# Side-chain substitutions in a minibinder against a bacterial histidine phosphatase family protein

The binder covered a surface of helices and flanking loops on its target, a bacterial histidine phosphatase family protein.

Target sequence: MAAPTAKKIMIIRHAEKPDDKGKPYGVNADGEEDKESLTTLGWQRAGALVALFDPARGPLQSTELAKPDVLFAAVVAPHAKSERPTETITPLSERLAIALNVNGKYTKGQEADVAKAALASQGAVLICWQHEDIPAIAGNIPLSNGPVPQKWPDDRFDLVWVFDLQSATGQYGFSQVPQELLAGDRATVIS

Starting sequence of the 65-residue binder: MKKELEKLKKIFQQIIDDVKKGKKDSREASREFSEAVQKFLDENGDSPEVGIFIKKYMYELYKVL

Computed backbone of the complex, before any changes:
């Protein structure tokens, strides 16, 4: 196993989505109603993530974060129709002029593969994924101070899981950063 | 609805202008934008048309954040 090269791996859940009744409306990139897309609140979060990761003015709001060099978003596939991971970090991809998934295209079910690709990437990596599978990605990252929480809660869209390379050991230190971007975001982390 | 959207547009344009002039930092702007959207949706409801409108200004905002 080659030593990890990513200095930092950051993982977020995709932004806000419609409930089971399709409400609030999802709106896709073409402006059409789509239950597999972000809600209005979700698009606000997607836009605000630009300020979180690459603010035009001032420092990053947390020293735990870094401007991403590599972006992964879970891709759409026949078994995983959600456009929301891609949509969530598309505004950031445009700001950074970094295409999504240059270092590999992975979908729901390929958590071990996206983790391996992230570990082999250079610099700071951001992964946007479905909440139920983020712990599986984290389980493939060698940790110095584990374990991570076993579940990412259904009602949290407003966290960043951060993994910092400890170059002496090849292991990553885990921390969490509340996004605190939208009204109603919480300052608390999960256990 | 058209009248309420014009009011929202003016709020968004003011936030964007304040960021450009250095009167607001990115954190202030993001929170104020989301507060204005939440208030609008609470008072007027949501629809795909409203979503498209808000998304347009979110894109304009992040170009200056």
């Amino acid at each position: 196993m080659a030593a990890p090269t990513a200095k930092k791996i950051m993982i977020i859940r995709h932004a806000e989505k419609p409930d089971d009744k399709g409400k609030p409306y999802g709106v896709n990139a073409d402006g059409e109603e789509d239950k597999e897309s972000l809600t209005t609140l979700g698009w606000q979060r997607a836009g605000a993530l630009v300020a979180l990761f690459d603010p035009a003015r001032g420092p990053l709001q947390s020293t735990e974060l870094a401007k991403p060099d590599v972006l992964f978003a879970a891709v759409v596939a026949p078994h995983a129709k959600s456009e929301r991971p891609t949509e969530t970090i598309t505004p950031l991809s445009e700001r950074l002029a970094i295409a999504l998934n240059v270092n590999g295209k992975y979908t729901k079910g390929q958590e071990a593969d996206v983790a391996k690709a992230a570990l082999a990437s250079q610099g700071a990596v951001l992964i946007c994924w479905q909440h139920e599978d983020i712990p599986a990605i984290a389980g493939n990252i060698p940790l110095s101070n584990g374990p991570v929480p076993q579940k990412w809660p259904d009602d949290r869209f407003d966290l960043v899981w951060v993994f910092d390379l400890q170059s002496a050991t090849g292991q990553y230190g885990f921390s969490q950063v509340p996004q605190e971007l939208l009204a109603g975001d919480r300052a608390t982390v999960i256990s | 609805m058209k009248k309420e959207l014009e009011k929202l547009k003016k709020i968004f344009q003011q936030i964007i202008d304040d960021v450009k002039k250095g009167k607001k930092d990115s954190r202030e702007a993001s929170r104020e934008f989301s507060e204005a959207v939440q208030k609008f949706l609470d008072e007027n409801g949501d629809s795909p048309e409203v979503g498209i409108f808000i998304k347009k200004y979110m894109y304009e905002l992040y170009k200056v954040l």

At the center of this surface lay a target helix bearing Thr40, Trp43, Gln44, Gly47 and Ala51, with Pro91 nearby. Around it were loops carrying Tyr25 and Gly31, Ala56 and Arg57, and Leu182 and Ala183. The binder met the surface mainly through its second and third helices.

All structures and outcomes described here came from computation, and none was measured experimentally. Each mutant was made from, and compared with, the working design, meaning the best design found up to that point.

## The second helix

The predicted effect of Phe33Ser on binding was strongly positive. In the binder's second helix, Phe33 had packed against the target's Gln44, whereas the small serine only grazed it. Elsewhere, binder Arg27 came to rest against target Glu180. The aromatic ring may have been too bulky for this spot, so that removing it let the helix settle more favorably. This mutant became the working design.

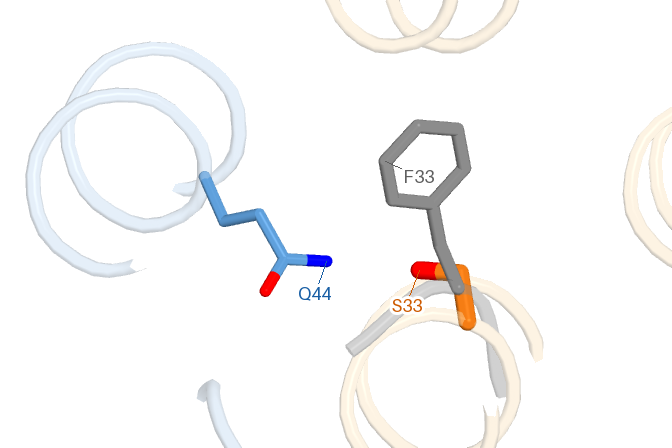
Phe33Ser beside target Gln44, with the old side chain in gray, the new one in orange and target residues in blue. Throughout, dashed lines are the polar contacts of just the one model drawn; a bond that most other predictions lack is treated as absent in the text.

Versus the working design, Glu35Ser was predicted to bind about equally well. Glutamate at this second-helix position had leaned on target Ala183, which serine scarcely reached, and binder Arg27 lost a hydrogen bond to target Gln61. Neither contact appeared essential, and Glu35 was retained.

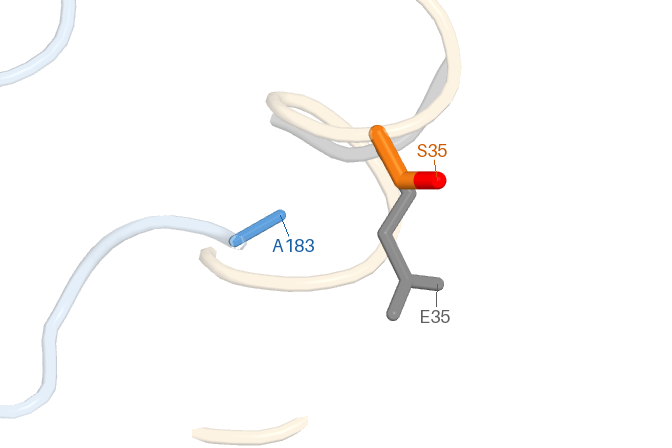
Glu35Ser with target Ala183.

## The loops and the edges of the site

In the Ile52Leu mutant, the modelled interaction with the target was essentially preserved. Both isomers packed from the third helix against Gly31 in a target loop, although binder Arg27 no longer lay against target Glu180. Glycine leaves its backbone exposed, and either aliphatic shape seemed able to cover it. Ile52 stayed.

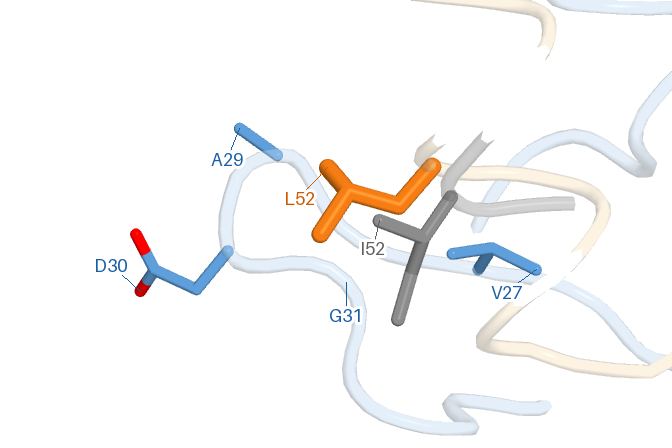
Ile52Leu with target Val27, Ala29, Asp30 and Gly31.

The model suggested that Ser26Ile hindered recognition of the target. Near the start of the second helix, serine had made only glancing contact with target Ala51 and Arg57. Isoleucine packed against target Ala51 and Gln61, while the hydrogen bond from binder Arg27 to Gln61 disappeared. That bond had also been lost in Glu35Ser without evident cost, so a likelier explanation was that a branched, nonpolar group suited this partly polar edge poorly. The substitution was discarded.

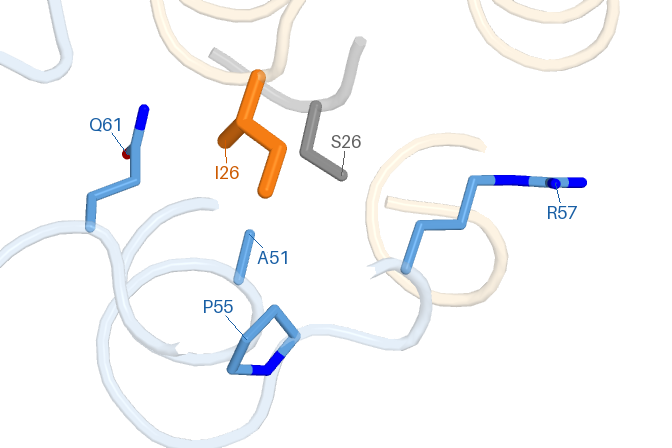
Ser26Ile with target Ala51, Pro55, Arg57 and Gln61.

## Around the target's central helix

The combined effect of Lys20Leu, Asp25Asn and Ile54Val on predicted binding was positive. Binder position 20, in the first helix, brushed target Arg57 both before and after, and position 25, in a loop, had no lasting target contact in either form. In the third helix, Ile54 had packed against target Thr40, and the shorter valine met both Thr40 and Gln44. Binder Asp46 also gained a hydrogen bond to the backbone of target Tyr25, while Arg27 lost its bond to target Gln61.

Valine may have allowed a closer approach, and removing a lysine near an arginine may have eased charge repulsion, but no single substitution could be credited. All three entered the working design.

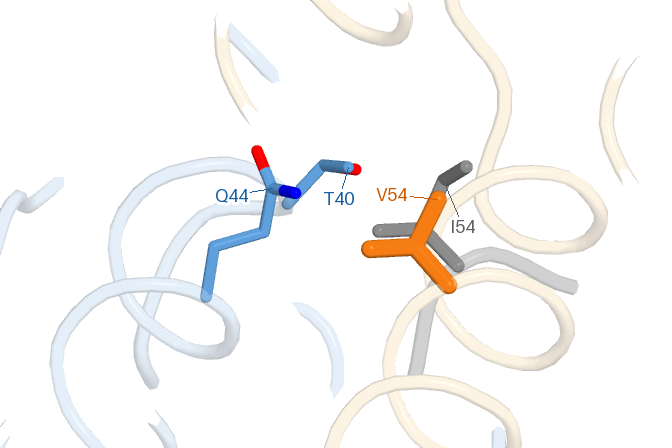
Ile54Val with target Thr40 and Gln44.

Compared with this working design, Val37Ile was predicted to bind far worse. Both residues packed from the second helix against target Gln44, but the backbone of binder Ser33 lost a hydrogen bond it had been making to that glutamine. Binder Asp46 also switched its hydrogen bond from the target's Tyr25 backbone to Thr40. One extra methylene group was apparently enough to disturb a tight fit, and Val37 was kept.

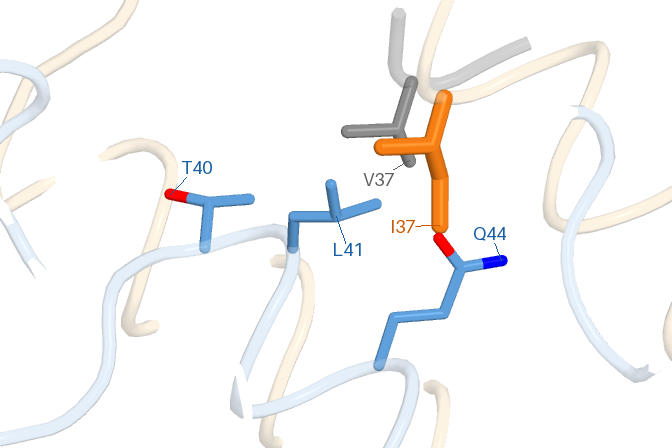
Val37Ile with target Thr40, Leu41 and Gln44.

In the Ser33Thr mutant, the computed interaction was weakened. The backbone hydrogen bond from binder position 33 to target Gln44 gave way to a faint contact, and binder Asp46 again bonded to target Thr40. Threonine keeps the hydroxyl but adds a methyl branch. Since serine had also outperformed phenylalanine, the simplest inference was that this position had very little room. Ser33 remained.

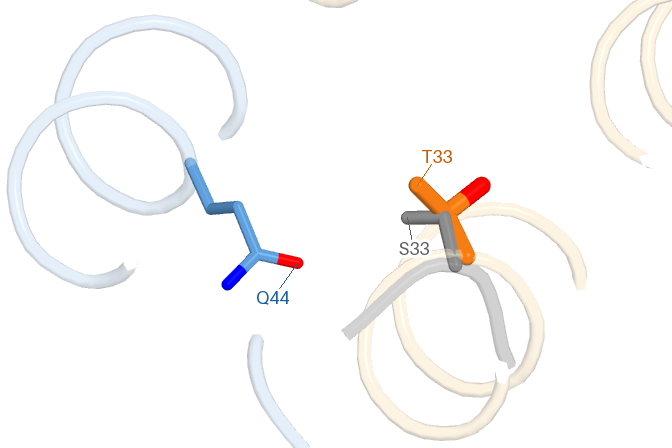
Ser33Thr beside target Gln44.

## The binder's C-terminus and third helix

According to the model, Leu65Glu had little effect on recognition of the target. Like leucine, glutamate at the binder's C-terminus packed against target Ala51 and made backbone-to-backbone hydrogen bonds with Ala56 and Arg57. Nearby, binder Tyr62 gained a hydrogen bond to target Glu94, and binder Tyr59 lost its packing on target Pro91. Attachment through the main chain probably explained why such different side chains were tolerated. Leu65 was left in place.

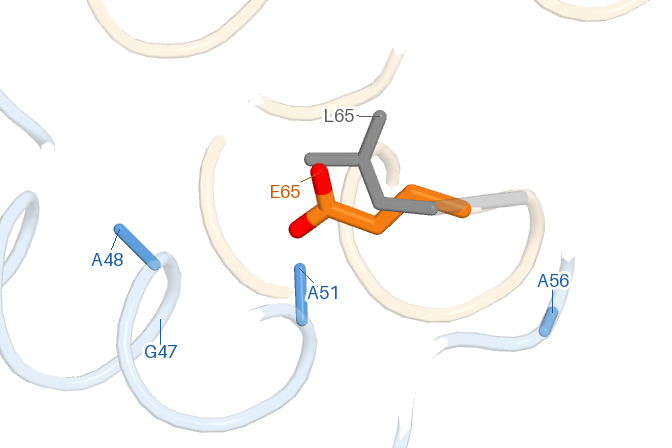
Leu65Glu with target Gly47, Ala48, Ala51 and Ala56.

The predicted effect of Val54Leu on binding was strongly negative. Valine had contacted both Thr40 and Gln44 of the target, but leucine, like the original isoleucine, packed only against Thr40. Binder Asp46 once more traded the target's Tyr25 backbone for Thr40, and new packing of binder Ser34 on target Ala183 did not compensate. The longer side chain probably shifted the third helix on the target surface, and the working design kept Val54.

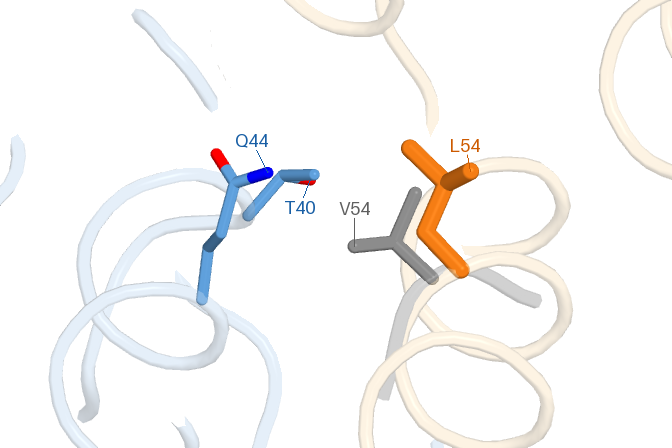
Val54Leu with target Thr40 and Gln44.

Versus the working design, Tyr62Phe was expected to bind worse. Near the end of the third helix, phenylalanine kept the tyrosine's backbone hydrogen bond to target Arg95 and added packing against target Val50 and Pro91. These contacts did not explain the decline, although the hydroxyl may have suited the charged surroundings of target Glu94 and Arg95. Tyr62 was retained.

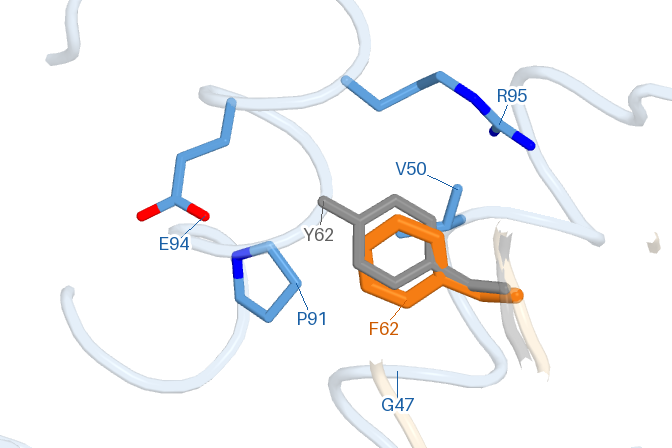
Tyr62Phe with target Gly47, Val50, Pro91, Glu94 and Arg95.

## The first helix

In the Phe12Met mutant, the predicted interaction was preserved. Neither side chain made a persistent contact with the target from this first-helix position. One large hydrophobic residue could apparently stand in for another there, and the working design was unchanged.

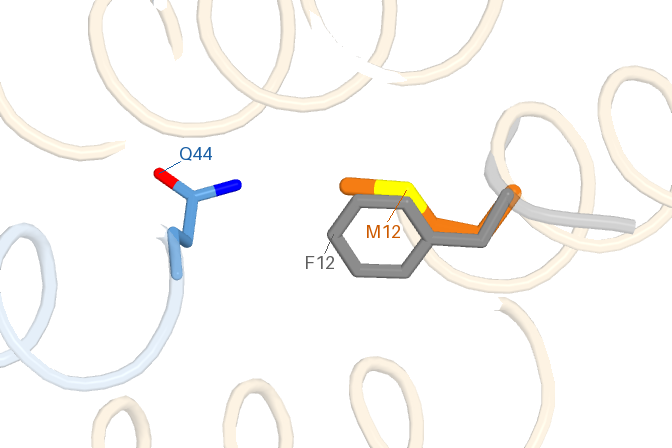
Phe12Met, shown with target Gln44.

## The surface from target Tyr25 to Trp43

The model suggested that Pro48Ile impaired recognition of the target. Both residues packed against target Tyr25 and Glu33, so the contacts offered no clear reason. Proline is well suited to the first turn of a helix, and its rigid ring may have helped to shape the start of the binder's third helix. Pro48 stayed.

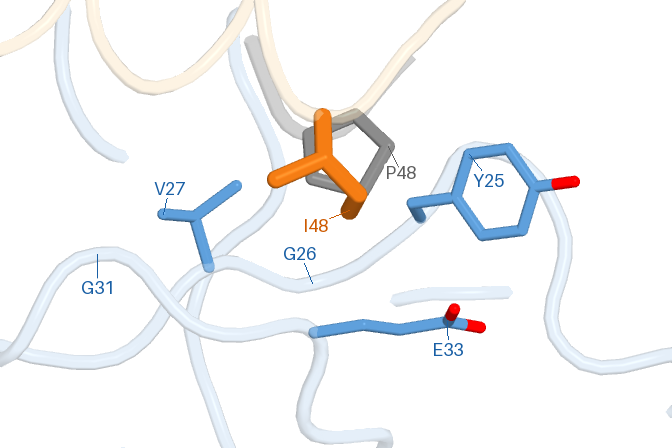
Pro48Ile with target Tyr25, Gly26, Val27, Gly31 and Glu33.

The effect of Lys55Ile on computed binding was positive. Lysine had packed from the third helix against target Trp43, and isoleucine did the same, while binder Arg27 gained a hydrogen bond to the backbone of target Glu180. Isoleucine probably offered the indole ring a firmer nonpolar surface, without a charged group to be drawn out of water. This mutant became the working design.

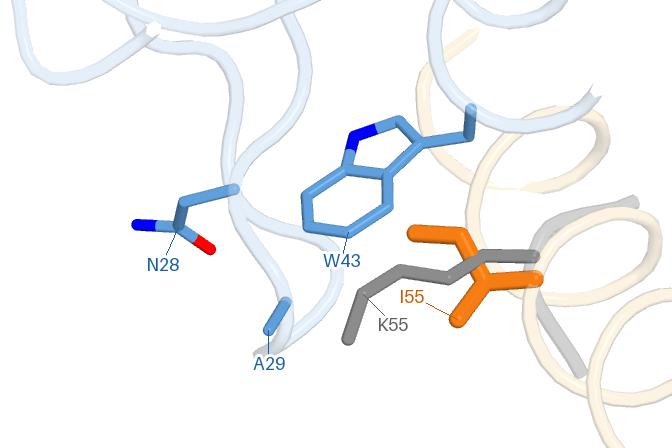
Lys55Ile with target Asn28, Ala29 and Trp43.

## Both helices and their adjoining loops

Relative to the working design, the mutant combining Ser34Arg, Met58Arg and Lys63Arg was predicted to bind far worse. In the second helix, Arg34 kept serine's packing on target Leu182 and its hydrogen bond to the Ala183 backbone, and added packing on target Leu41 and Ala183. In the third helix, Met58 had lain against target Trp43, Gly47 and Pro91, but arginine lost the tryptophan contact. Arg63 gave up the lysine's light contacts with target Ala56 and Arg95, and binder Tyr59 no longer packed on target Pro91.

Placing a charge in the nonpolar patch at binder position 58 was a plausible cause, though the three substitutions were not tested separately. None was adopted.

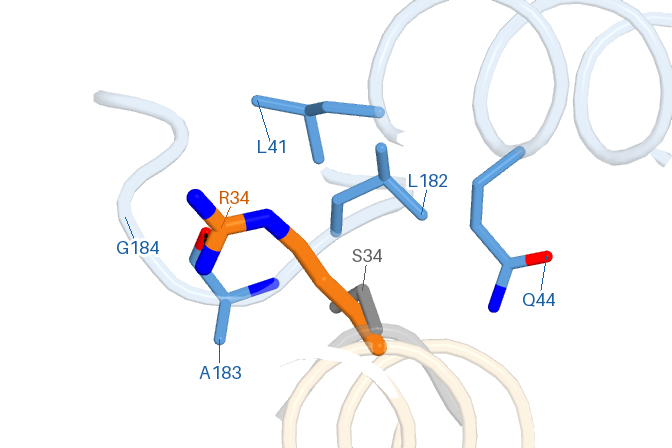
Ser34Arg with target Leu41, Gln44, Leu182, Ala183 and Gly184.

In the mutant carrying Asp46His, Ser47Gly and Leu65Glu, the modelled interaction was greatly weakened. In the loop before the third helix, Asp46 had packed on target Tyr25 and hydrogen-bonded to its backbone, whereas histidine packed on target Pro24 instead. Binder position 47 only skimmed Tyr25 as either serine or glycine. Glu65 lost the backbone bonds to target Ala56 and Arg57, merely brushing Ala51, Ala56 and Arg95. Binder Pro48 and Tyr59 also lost their packing on target Glu33 and Pro91, respectively.

Leu65Glu alone had been neutral in an earlier working design, which cast suspicion on the substitutions at 46 and 47. Histidine cannot readily reproduce a carboxylate's bonding, and glycine may have loosened the loop, but their contributions could not be separated. The working design was kept.

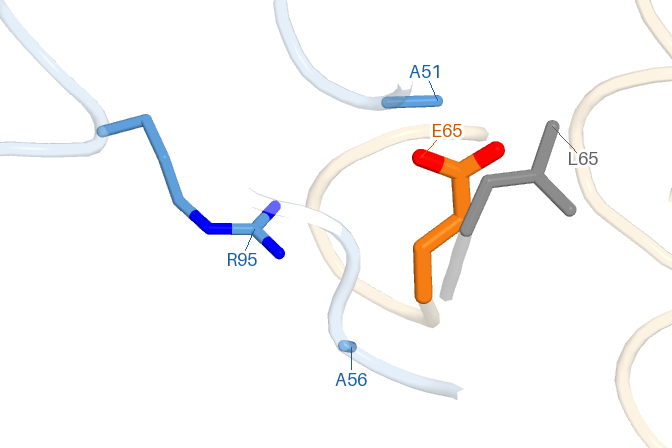
Leu65Glu with target Ala51, Ala56 and Arg95.

## What the target surface favored

The best design carried Lys20Leu, Asp25Asn, Phe33Ser, Ile54Val and Lys55Ile. It was predicted to bind far better than the starting design, and its interface was modelled with confidence.

Final sequence: MKKELEKLKKIFQQIIDDVLKGKKNSREASRESSEAVQKFLDENGDSPEVGIFVIKYMYELYKVL

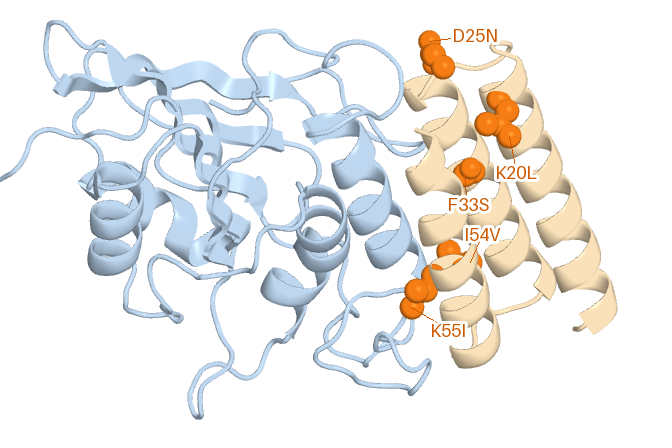
The final complex, with the target in pale blue, the binder in pale orange and side chains that differ from the start as orange spheres.

Above all, the predictions favored small side chains facing target Thr40 and Gln44: serine at binder position 33 and valine at 37 and 54. Even one added carbon at any of these positions was unfavorable. Target Trp43 was best served by nonpolar partners, with isoleucine at binder position 55 and, on less direct evidence, methionine at 58.

Around this center, the favored design used Asp46 and Pro48 against the target's Tyr25 loop, and Tyr59 and Tyr62 near target Pro91, Glu94 and Arg95. Binder Arg27 formed a salt bridge with target Glu180. Binder Arg31, Ser34 and Gln38 hydrogen-bonded to the target backbone at Leu181 or Ala183, and the main chain of Leu65 paired with target Ala56 and Arg57. Binder positions 12, 35, 52 and 65 each tolerated the one alternative tried.

The predictions argued against added bulk near target Gln44, isoleucine at binder positions 26 or 48, and removal of the Tyr62 hydroxyl. More tentatively, they disfavored a charge at binder position 58 and changes to the loop at 46 and 47. On this surface, a close fit generally appeared to matter more than additional contact.